The surface that this nanobody covers spans a helix, several strands and the nearby loops of an iron-sulfur cluster assembly accessory protein from Cyanobacteriota. It mixes charged and nonpolar side chains with backbone groups available for hydrogen bonding. The structures and binding outcomes that follow are all computed, and none has been measured.

Target sequence: MTVRLSPTAAREIERQRTVRDRPNSLVHLSVRTGGCSGLYYVMDLVDTAAEGDRICYSGNLTIAIDASSTSYLENLALDYGEDLMGGSFRFQNPQAIQHCSCGHSFKTASD

Starting nanobody: QVQLVESGGGLVQAGGSLRLSCAVSGRSFSTANVGWFRQAPGKEREFVAGINGYGGSTYVADSAKGRFTISRDNAKNSVYLQMDSLKPEDTALYYCAANQKIATGFPPPEEVYDYWGQGTQVTVSS

Computed backbone of the complex, before any changes:
């Protein structure tokens, strides 16, 4: 299981940890049903990984991947970009055959 | 803990404007992602517009695109929905809602939002 963060994504996550006064928190990544394409990403800060979470590391960040989500997120690359409308995370997901226009909701072949 | 209070609703003629306010209490306003939803009588609640806390990205539903603008004022701990060119079809109870995720999709499903206001009524007459 490999999830990778670009330098800009890692920097933004570190900023979020600082702003929330959670410098030792882990990034929790999961996929839930719903959204415009049937599945959607959720990324949160947590203090500890849950039982069954798969652990990845990217620089100083620990990424805990929800056990039920691992097949949806294999080899995900996460990026972050800013434009005139503000900043957003971009999910570059090899498992997705389609993303909605926002890029945070997606469909897989088996869905 | 996040508490949300909407204000600014009322009765307006078609073609008019209103600005809704969502006052967000608690020390975590700057990290809150805030969305506006609306529910007309007999209809399901639908997403209208949202603004992220961490990057300030906005999204406006297709039904409101070009007419509604969402913004935030961190000094006042408030999120605003500016509604221009109002139509009778915009008549609904408008809710603000919030979550504190560091990323989620737009439009997010209602289930992502952990905190909800009580709603403010907007009525647009012909």
């Amino acid at each position: 299981m490999t999830v990778r963060l670009s330098p800009t994504a890692a920097r933004e996550i570190e900023r979020q940890r600082t702003v929330r006064d959670r410098p030792n928190s882990l990034v929790h990544l999961s996929v839930r049903t719903g959204g415009c394409s049937g599945l959607y990403y959720v990324m949160d800060l947590v203090d500890t990984a849950a039982e069954g979470d798969r652990i990845c590391y990217s620089g100083n960040l620990t990424i805990a991947i929800d056990a039920s989500s691992t097949s949806y997120l294999e080899n995900l690359a996460l990026d972050y970009g800013e434009d005139l409308m503000g900043g957003s995370f971009r999910f570059q997901n090899p498992q997705a055959i389609q993303h909605c226009s926002c890029g945070h909701s997606f469909k897989t072949a088996s869905d | 803990q996040v508490q949300l209070v909407e204000s600014g609703g009322g009765l307006v003629q078609a073609g008019g404007s209103l600005r809704l306010s969502c006052a967000v209490s608690g020390r975590s306003f700057s990290t809150a992602n805030v969305g506006w939803f609306r529910q007309a009588p007999g209809k399901e609640r639908e997403f209208v517009a949202g603004i992220n806390g961490y990057g300030g990205s906005t999204y406006v539903a297709d039904s409101a695109k070009g007419r509604f603008t969402i913004s935030r004022d961190n000094a006042k701990n408030s999120v605003y929905l500016q509604m221009d060119s109002l139509k009778p079809e915009d008549t609904a109870l408008y809710y603000c809602a919030a979550n504190q995720k560091i990323a989620t999709g737009f439009p997010p499903p209602e289930e992502v939002y952990d905190y909800w206001g009580q709603g403010t009524q907007v009525t647009v007459s012909s």

Numbering runs sequentially along each chain, without an antibody scheme, and substitutions are always in the binder. At the start, CDR1 and CDR2 meet the target's helix at R20 and Q16, while CDR3 lies along its strand from Y40 to L45. Each variant is built on the current lead, initially this starting design, and compared with it.

## Variant 1: positions 102 and 109

Given I to H at position 102 and P to M at position 109, the model would expect greatly diminished binding. In the lead, I102 rests against target Q16, M43, D44 and L45 and shares a backbone hydrogen bond with M43, while P109 lies on target Y40. The variant has no reliable pose. A polar ring may suit the site around M43 and L45 poorly.

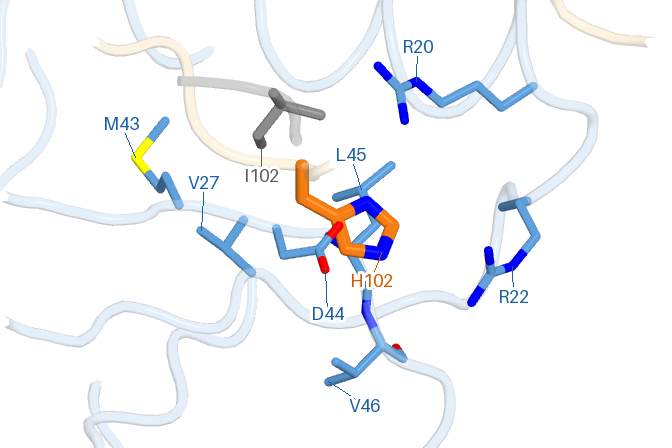
I to H at position 102, overlaid on the earlier pose near target M43, D44 and L45, with the old side chain gray, the new one orange and target residues blue. The close-ups each come from a single predicted structure, whose polar contacts are dashed; the text follows the consensus of the predictions, so the two can differ.

## Variant 2: positions 30, 54 and 102

The combination of S to N at position 30, Y to L at position 54 and I to N at position 102 is worth a look, because it severely impairs predicted binding. S30 only grazes target V19, but Y54 contacts target Q16 and F89. No dependable pose emerges, plausibly because an aromatic contact and a nonpolar anchor disappear together.

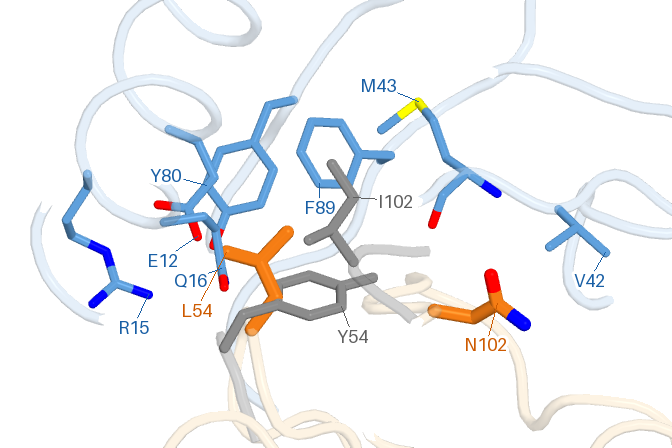
Y to L at position 54 and I to N at position 102, overlaid on the earlier pose near target Q16, M43 and F89.

## Variant 3: positions 57 and 102

In silico, S to A at position 57 with I to V at position 102 should leave affinity about the same. V102, branched and nonpolar like isoleucine, keeps the backbone bond to target M43 and trades contact with Q16 for F89. A57 loses serine's hydrogen bond to target G87 but touches G86, and binder T58 gains a backbone bond to target M85. The lead is unchanged.

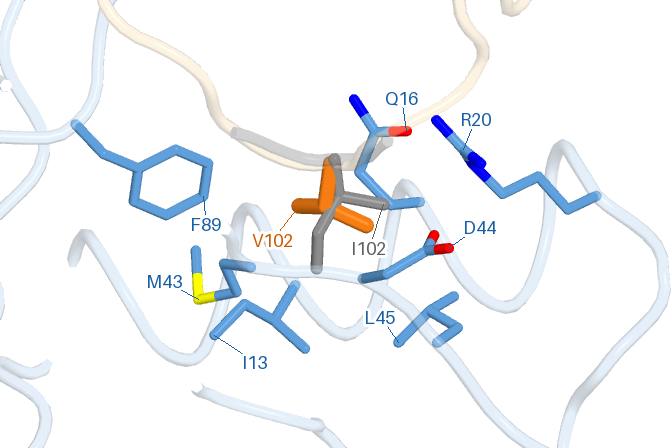
I to V at position 102, with target M43, L45 and F89.

## Variant 4: positions 54, 57 and 102

Here Y to D at position 54, S to D at position 57 and I to Q at position 102 are examined. Predicted binding falls sharply, and the model cannot place the binder with confidence. CDR2 acquires two negative charges and position 102 turns polar. Either change could be costly, since burying such groups requires stripping away their water.

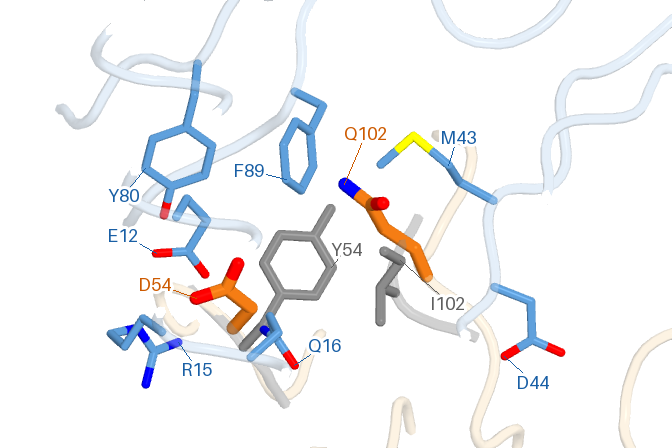
I to Q at position 102 and Y to D at position 54, overlaid on the earlier pose near target E12, Q16 and M43.

## Variant 5: positions 30 and 102

Consider S to M at position 30 with I to P at position 102, which the model expects to worsen binding greatly. Again there is no trustworthy pose. Proline is nonpolar, but it lacks a backbone NH and restricts the chain, so it probably disrupts the pairing with target M43.

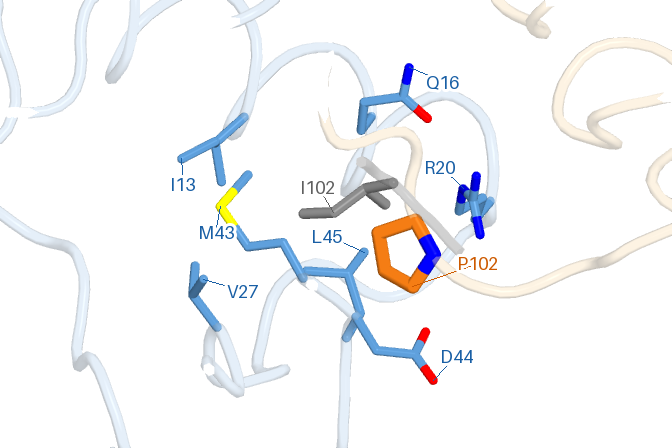
I to P at position 102, overlaid on the earlier pose near target M43, D44 and L45.

## Variant 6: positions 31 and 109

Upon substituting T to Y at position 31 and P to V at position 109, the complex is predicted to form more readily. T31 touches only target R20, whereas the larger Y31 covers V19 too. V109 keeps target Y40 and adds G34, and binder P107 also settles against Y40. Broader packing at both sites may explain the gain, and this variant becomes the current lead.

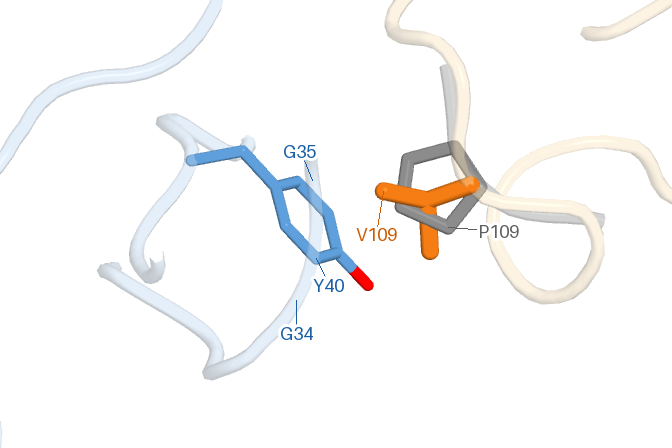
P to V at position 109, with target G34, G35 and Y40.

## Variant 7: positions 30 and 101

Given S to V at position 30 and K to Q at position 101, the model would expect much weaker binding. V30 finds no lasting partner. Q101 keeps target V42 and bonds to R20 through its backbone, but leaves the acidic D44, a natural partner for lysine. Hydrogen bonds from binder G55 to target G87 and binder T104 to target Y41 also vanish. New contacts from binder E111 to target G34 and G35 apparently cannot compensate.

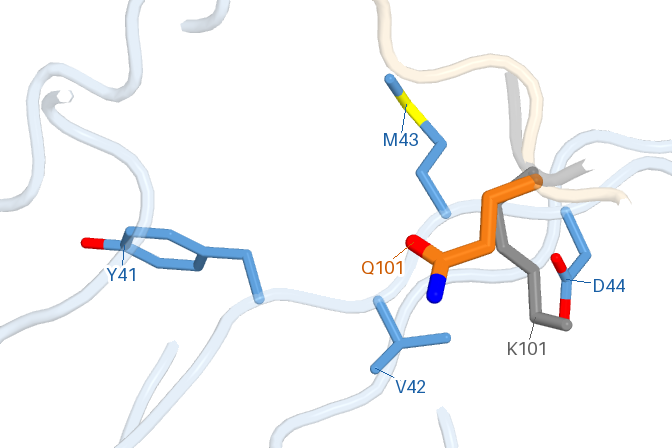
K to Q at position 101, with target V42 and D44.

## Variant 8: positions 55, 104 and 105

The set of G to S at position 55, T to V at position 104 and G to P at position 105 is worth a look, because it improves predicted binding. S55 loses the bond to target G87. V104 gives up threonine's bonds to target Y41 and M43, keeping the backbone bond to target H104.

In exchange, P105 lies against target Y40, binder A103 reaches target F91, and binder Y54 bonds to target E12. Proline may both supply packing surface and stiffen CDR3, though its share is not isolated. All three substitutions carry forward.

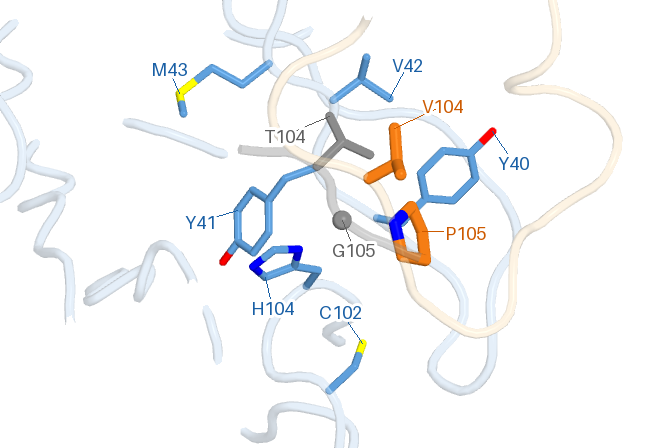
T to V at position 104 and G to P at position 105, with target Y40, Y41 and H104.

## Variant 9: positions 54, 101 and 102

In silico, Y to N at position 54, K to A at position 101 and I to V at position 102 should lower affinity steeply. N54 bonds to target Q16 and R20 but loses tyrosine's packing along the helix. A101 hardly reaches target V42 and D44. V102 retains its backbone bond, and since valine was tolerated earlier, the other two substitutions are the likelier causes.

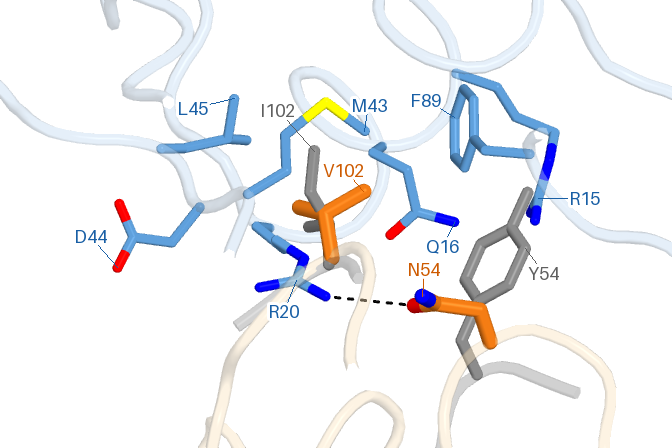
I to V at position 102 and Y to N at position 54, with target Q16, R20 and M43.

## Variant 10: positions 100, 109 and 112

Here Q to Y at position 100, V to P at position 109 and V to E at position 112 are examined. Predicted binding is enhanced, making this the current lead. Y100 keeps the backbone bond to target R20, and the restored P109 stays on target Y40.

Where V112 simply touches Y40, E112 hydrogen-bonds to it, lies against target V42 and R32, and forms a salt bridge with R32. Binder K101 also no longer sits close to that like charge. Glutamate's fit to this basic patch is the most plausible source of the gain.

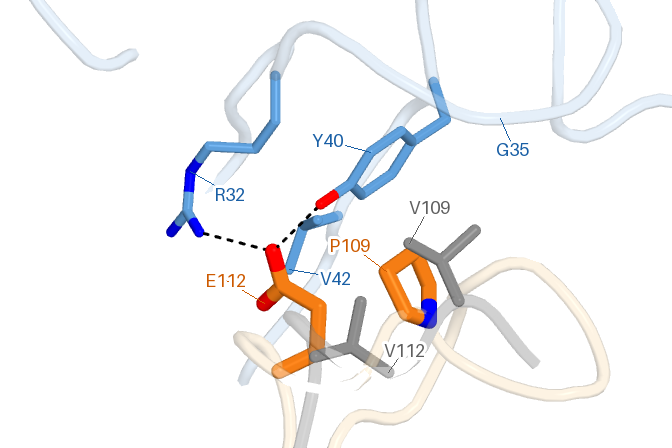
V to E at position 112 and V to P at position 109, with target R32, Y40 and V42.

## Variant 11: positions 105 and 112

Consider P to K at position 105 with E to N at position 112, which is predicted to worsen binding markedly. The shorter, neutral N112 loses the salt bridge to target R32. K105 still touches target H104 and bonds to Y40 through its backbone, but the pose shifts. Binder A103 and V104 lose their backbone bonds to the target, suggesting that the substituted residues help hold CDR3 in register.

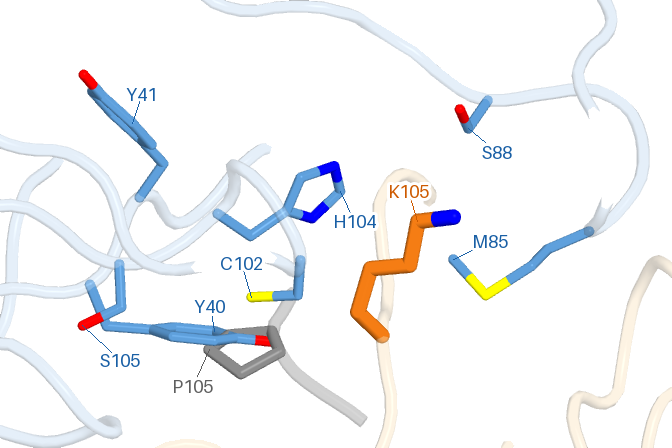
P to K at position 105, with target Y40 and H104.

## Variant 12: positions 100, 103 and 109

Upon substituting Y to E at position 100, A to M at position 103 and P to L at position 109, the complex is predicted to form less readily. E100 keeps the backbone bond to target R20, L109 adds target G34, and M103 extends to target Y41, F89 and H104. Yet binder V104 loses its bond to target H104, perhaps because methionine crowds the strand.

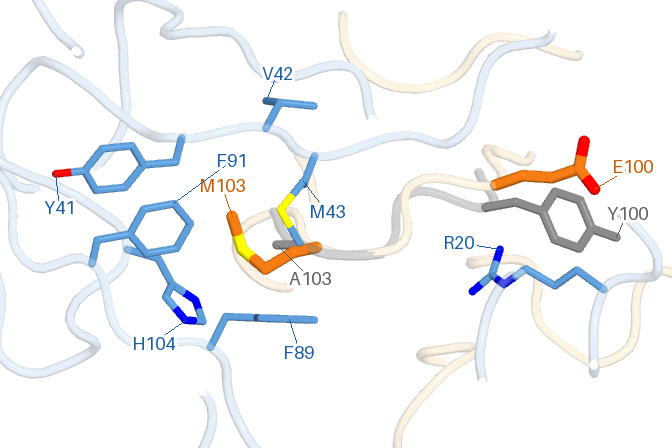
A to M at position 103 and Y to E at position 100, with target R20, M43, F91 and H104.

## Variant 13: positions 54, 104 and 105

Given Y to F at position 54, V to A at position 104 and P to A at position 105, the model would expect far poorer binding. F54 still meets target Q16, and A104 keeps its backbone bond. A105 holds target Y40 but loses H104, and binder I102 leaves target R20. These modest changes do not fully explain the drop; a looser CDR3 may contribute.

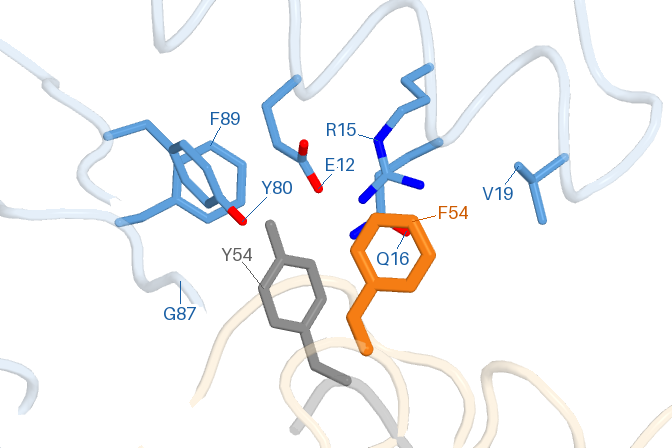
Y to F at position 54, with target E12, Q16 and V19.

## Variant 14: positions 31 and 105

The pairing of Y to I at position 31 and P to G at position 105 is worth a look, because it strongly impairs predicted binding. I31 still touches target R20 but loses the backbone bond to it and the contact with V19. G105, flexible and without a side chain, gives up the packing on target Y40 and H104. Both loops seem to lose useful surface.

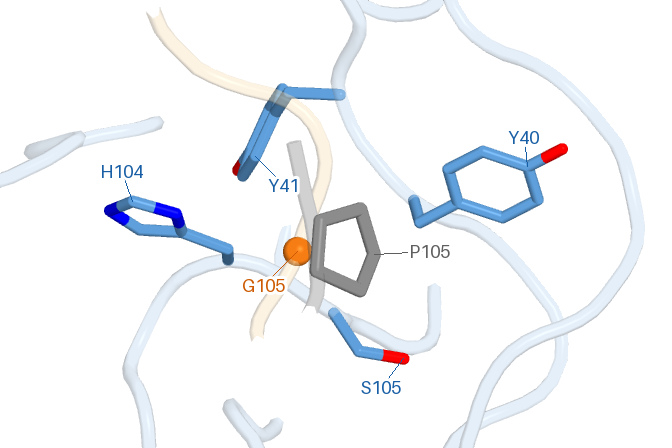
P to G at position 105, with target Y40, Y41 and H104.

## Variant 15: positions 104 and 111

In silico, V to E at position 104 with E to G at position 111 should lower affinity. E104 preserves the backbone bond to target H104, and G111 gives up only a glancing contact with target Y40. Binder I102 loses target R20. The contacts explain little here, though an unpaired charge or added flexibility could be responsible.

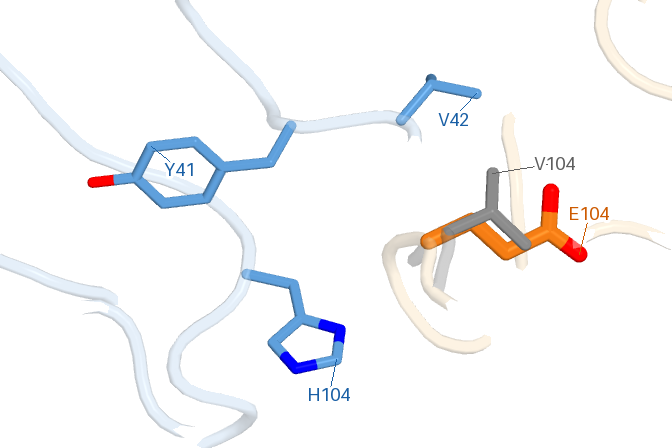
V to E at position 104, with target Y41, V42 and H104.

## Variant 16: positions 100, 102 and 111

Here Y to N at position 100, I to F at position 102 and E to V at position 111 are examined. Predicted binding is diminished. N100 keeps the bond to target R20, and V111 remains peripheral. F102 keeps isoleucine's partners and adds target I13, D44 and F89, but binder Y31 moves from target V19 and R20 to R15. The larger ring may fit at the expense of CDR1.

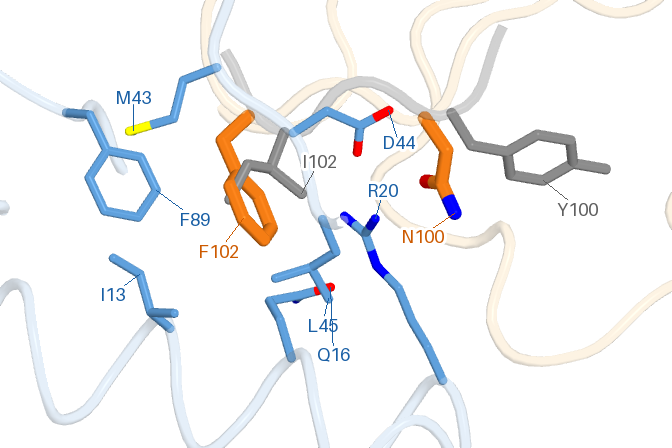
I to F at position 102 and Y to N at position 100, with target I13, R20, M43 and F89.

## Variant 17: positions 27, 31 and 105

Consider R to E at position 27, Y to E at position 31 and P to Y at position 105, which the model expects to worsen binding. E27 removes a positive charge near target R20 and R22, and binder K101 gains a salt bridge with target D44. However, E31 loses the backbone bond to R20, and Y105 trades target H104 for G35. Better charge matching apparently does not repay these losses.

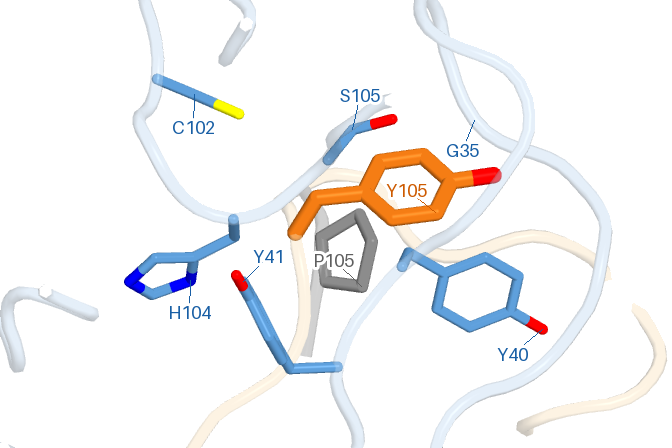
P to Y at position 105, with target G35, Y40 and H104.

## What the target wants

The best design overall is variant 10, which has a confidently modelled interface and is predicted to bind far better than the start. It differs from the start by Y31, S55, Y100, V104, P105 and E112.

Final nanobody: QVQLVESGGGLVQAGGSLRLSCAVSGRSFSYANVGWFRQAPGKEREFVAGINGYSGSTYVADSAKGRFTISRDNAKNSVYLQMDSLKPEDTALYYCAANYKIAVPFPPPEEEYDYWGQGTQVTVSS

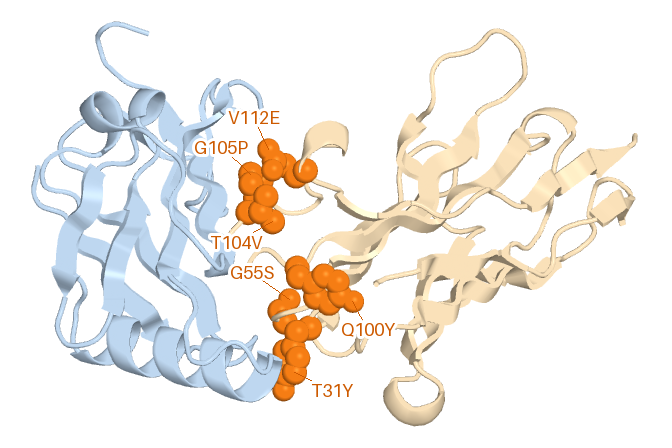
The whole final complex, with the target pale blue, the binder pale orange and side chains that differ from the start as orange spheres.

The predictions favor a CDR3 whose backbone pairs with target M43 through positions 102 and 103, and bonds to target R20 and H104 through positions 100 and 104. They favor a branched nonpolar side chain at 102, a small one at 103, and lysine at 101 beside target V42 and D44. Around target Y40, they favor proline at 105, proline or valine at 109, and glutamate at 112, where it also reaches target R32. Tyrosines at 31 and 54 cover the target's helix.

They disfavor polar residues or proline at 102, extra bulk at 102 or 103, and replacing Y31, Y54, K101, P105 or E112. Because substitutions always came in groups, each preference is an inference. Added contacts appear to help most when the existing backbone bonds and helix packing survive.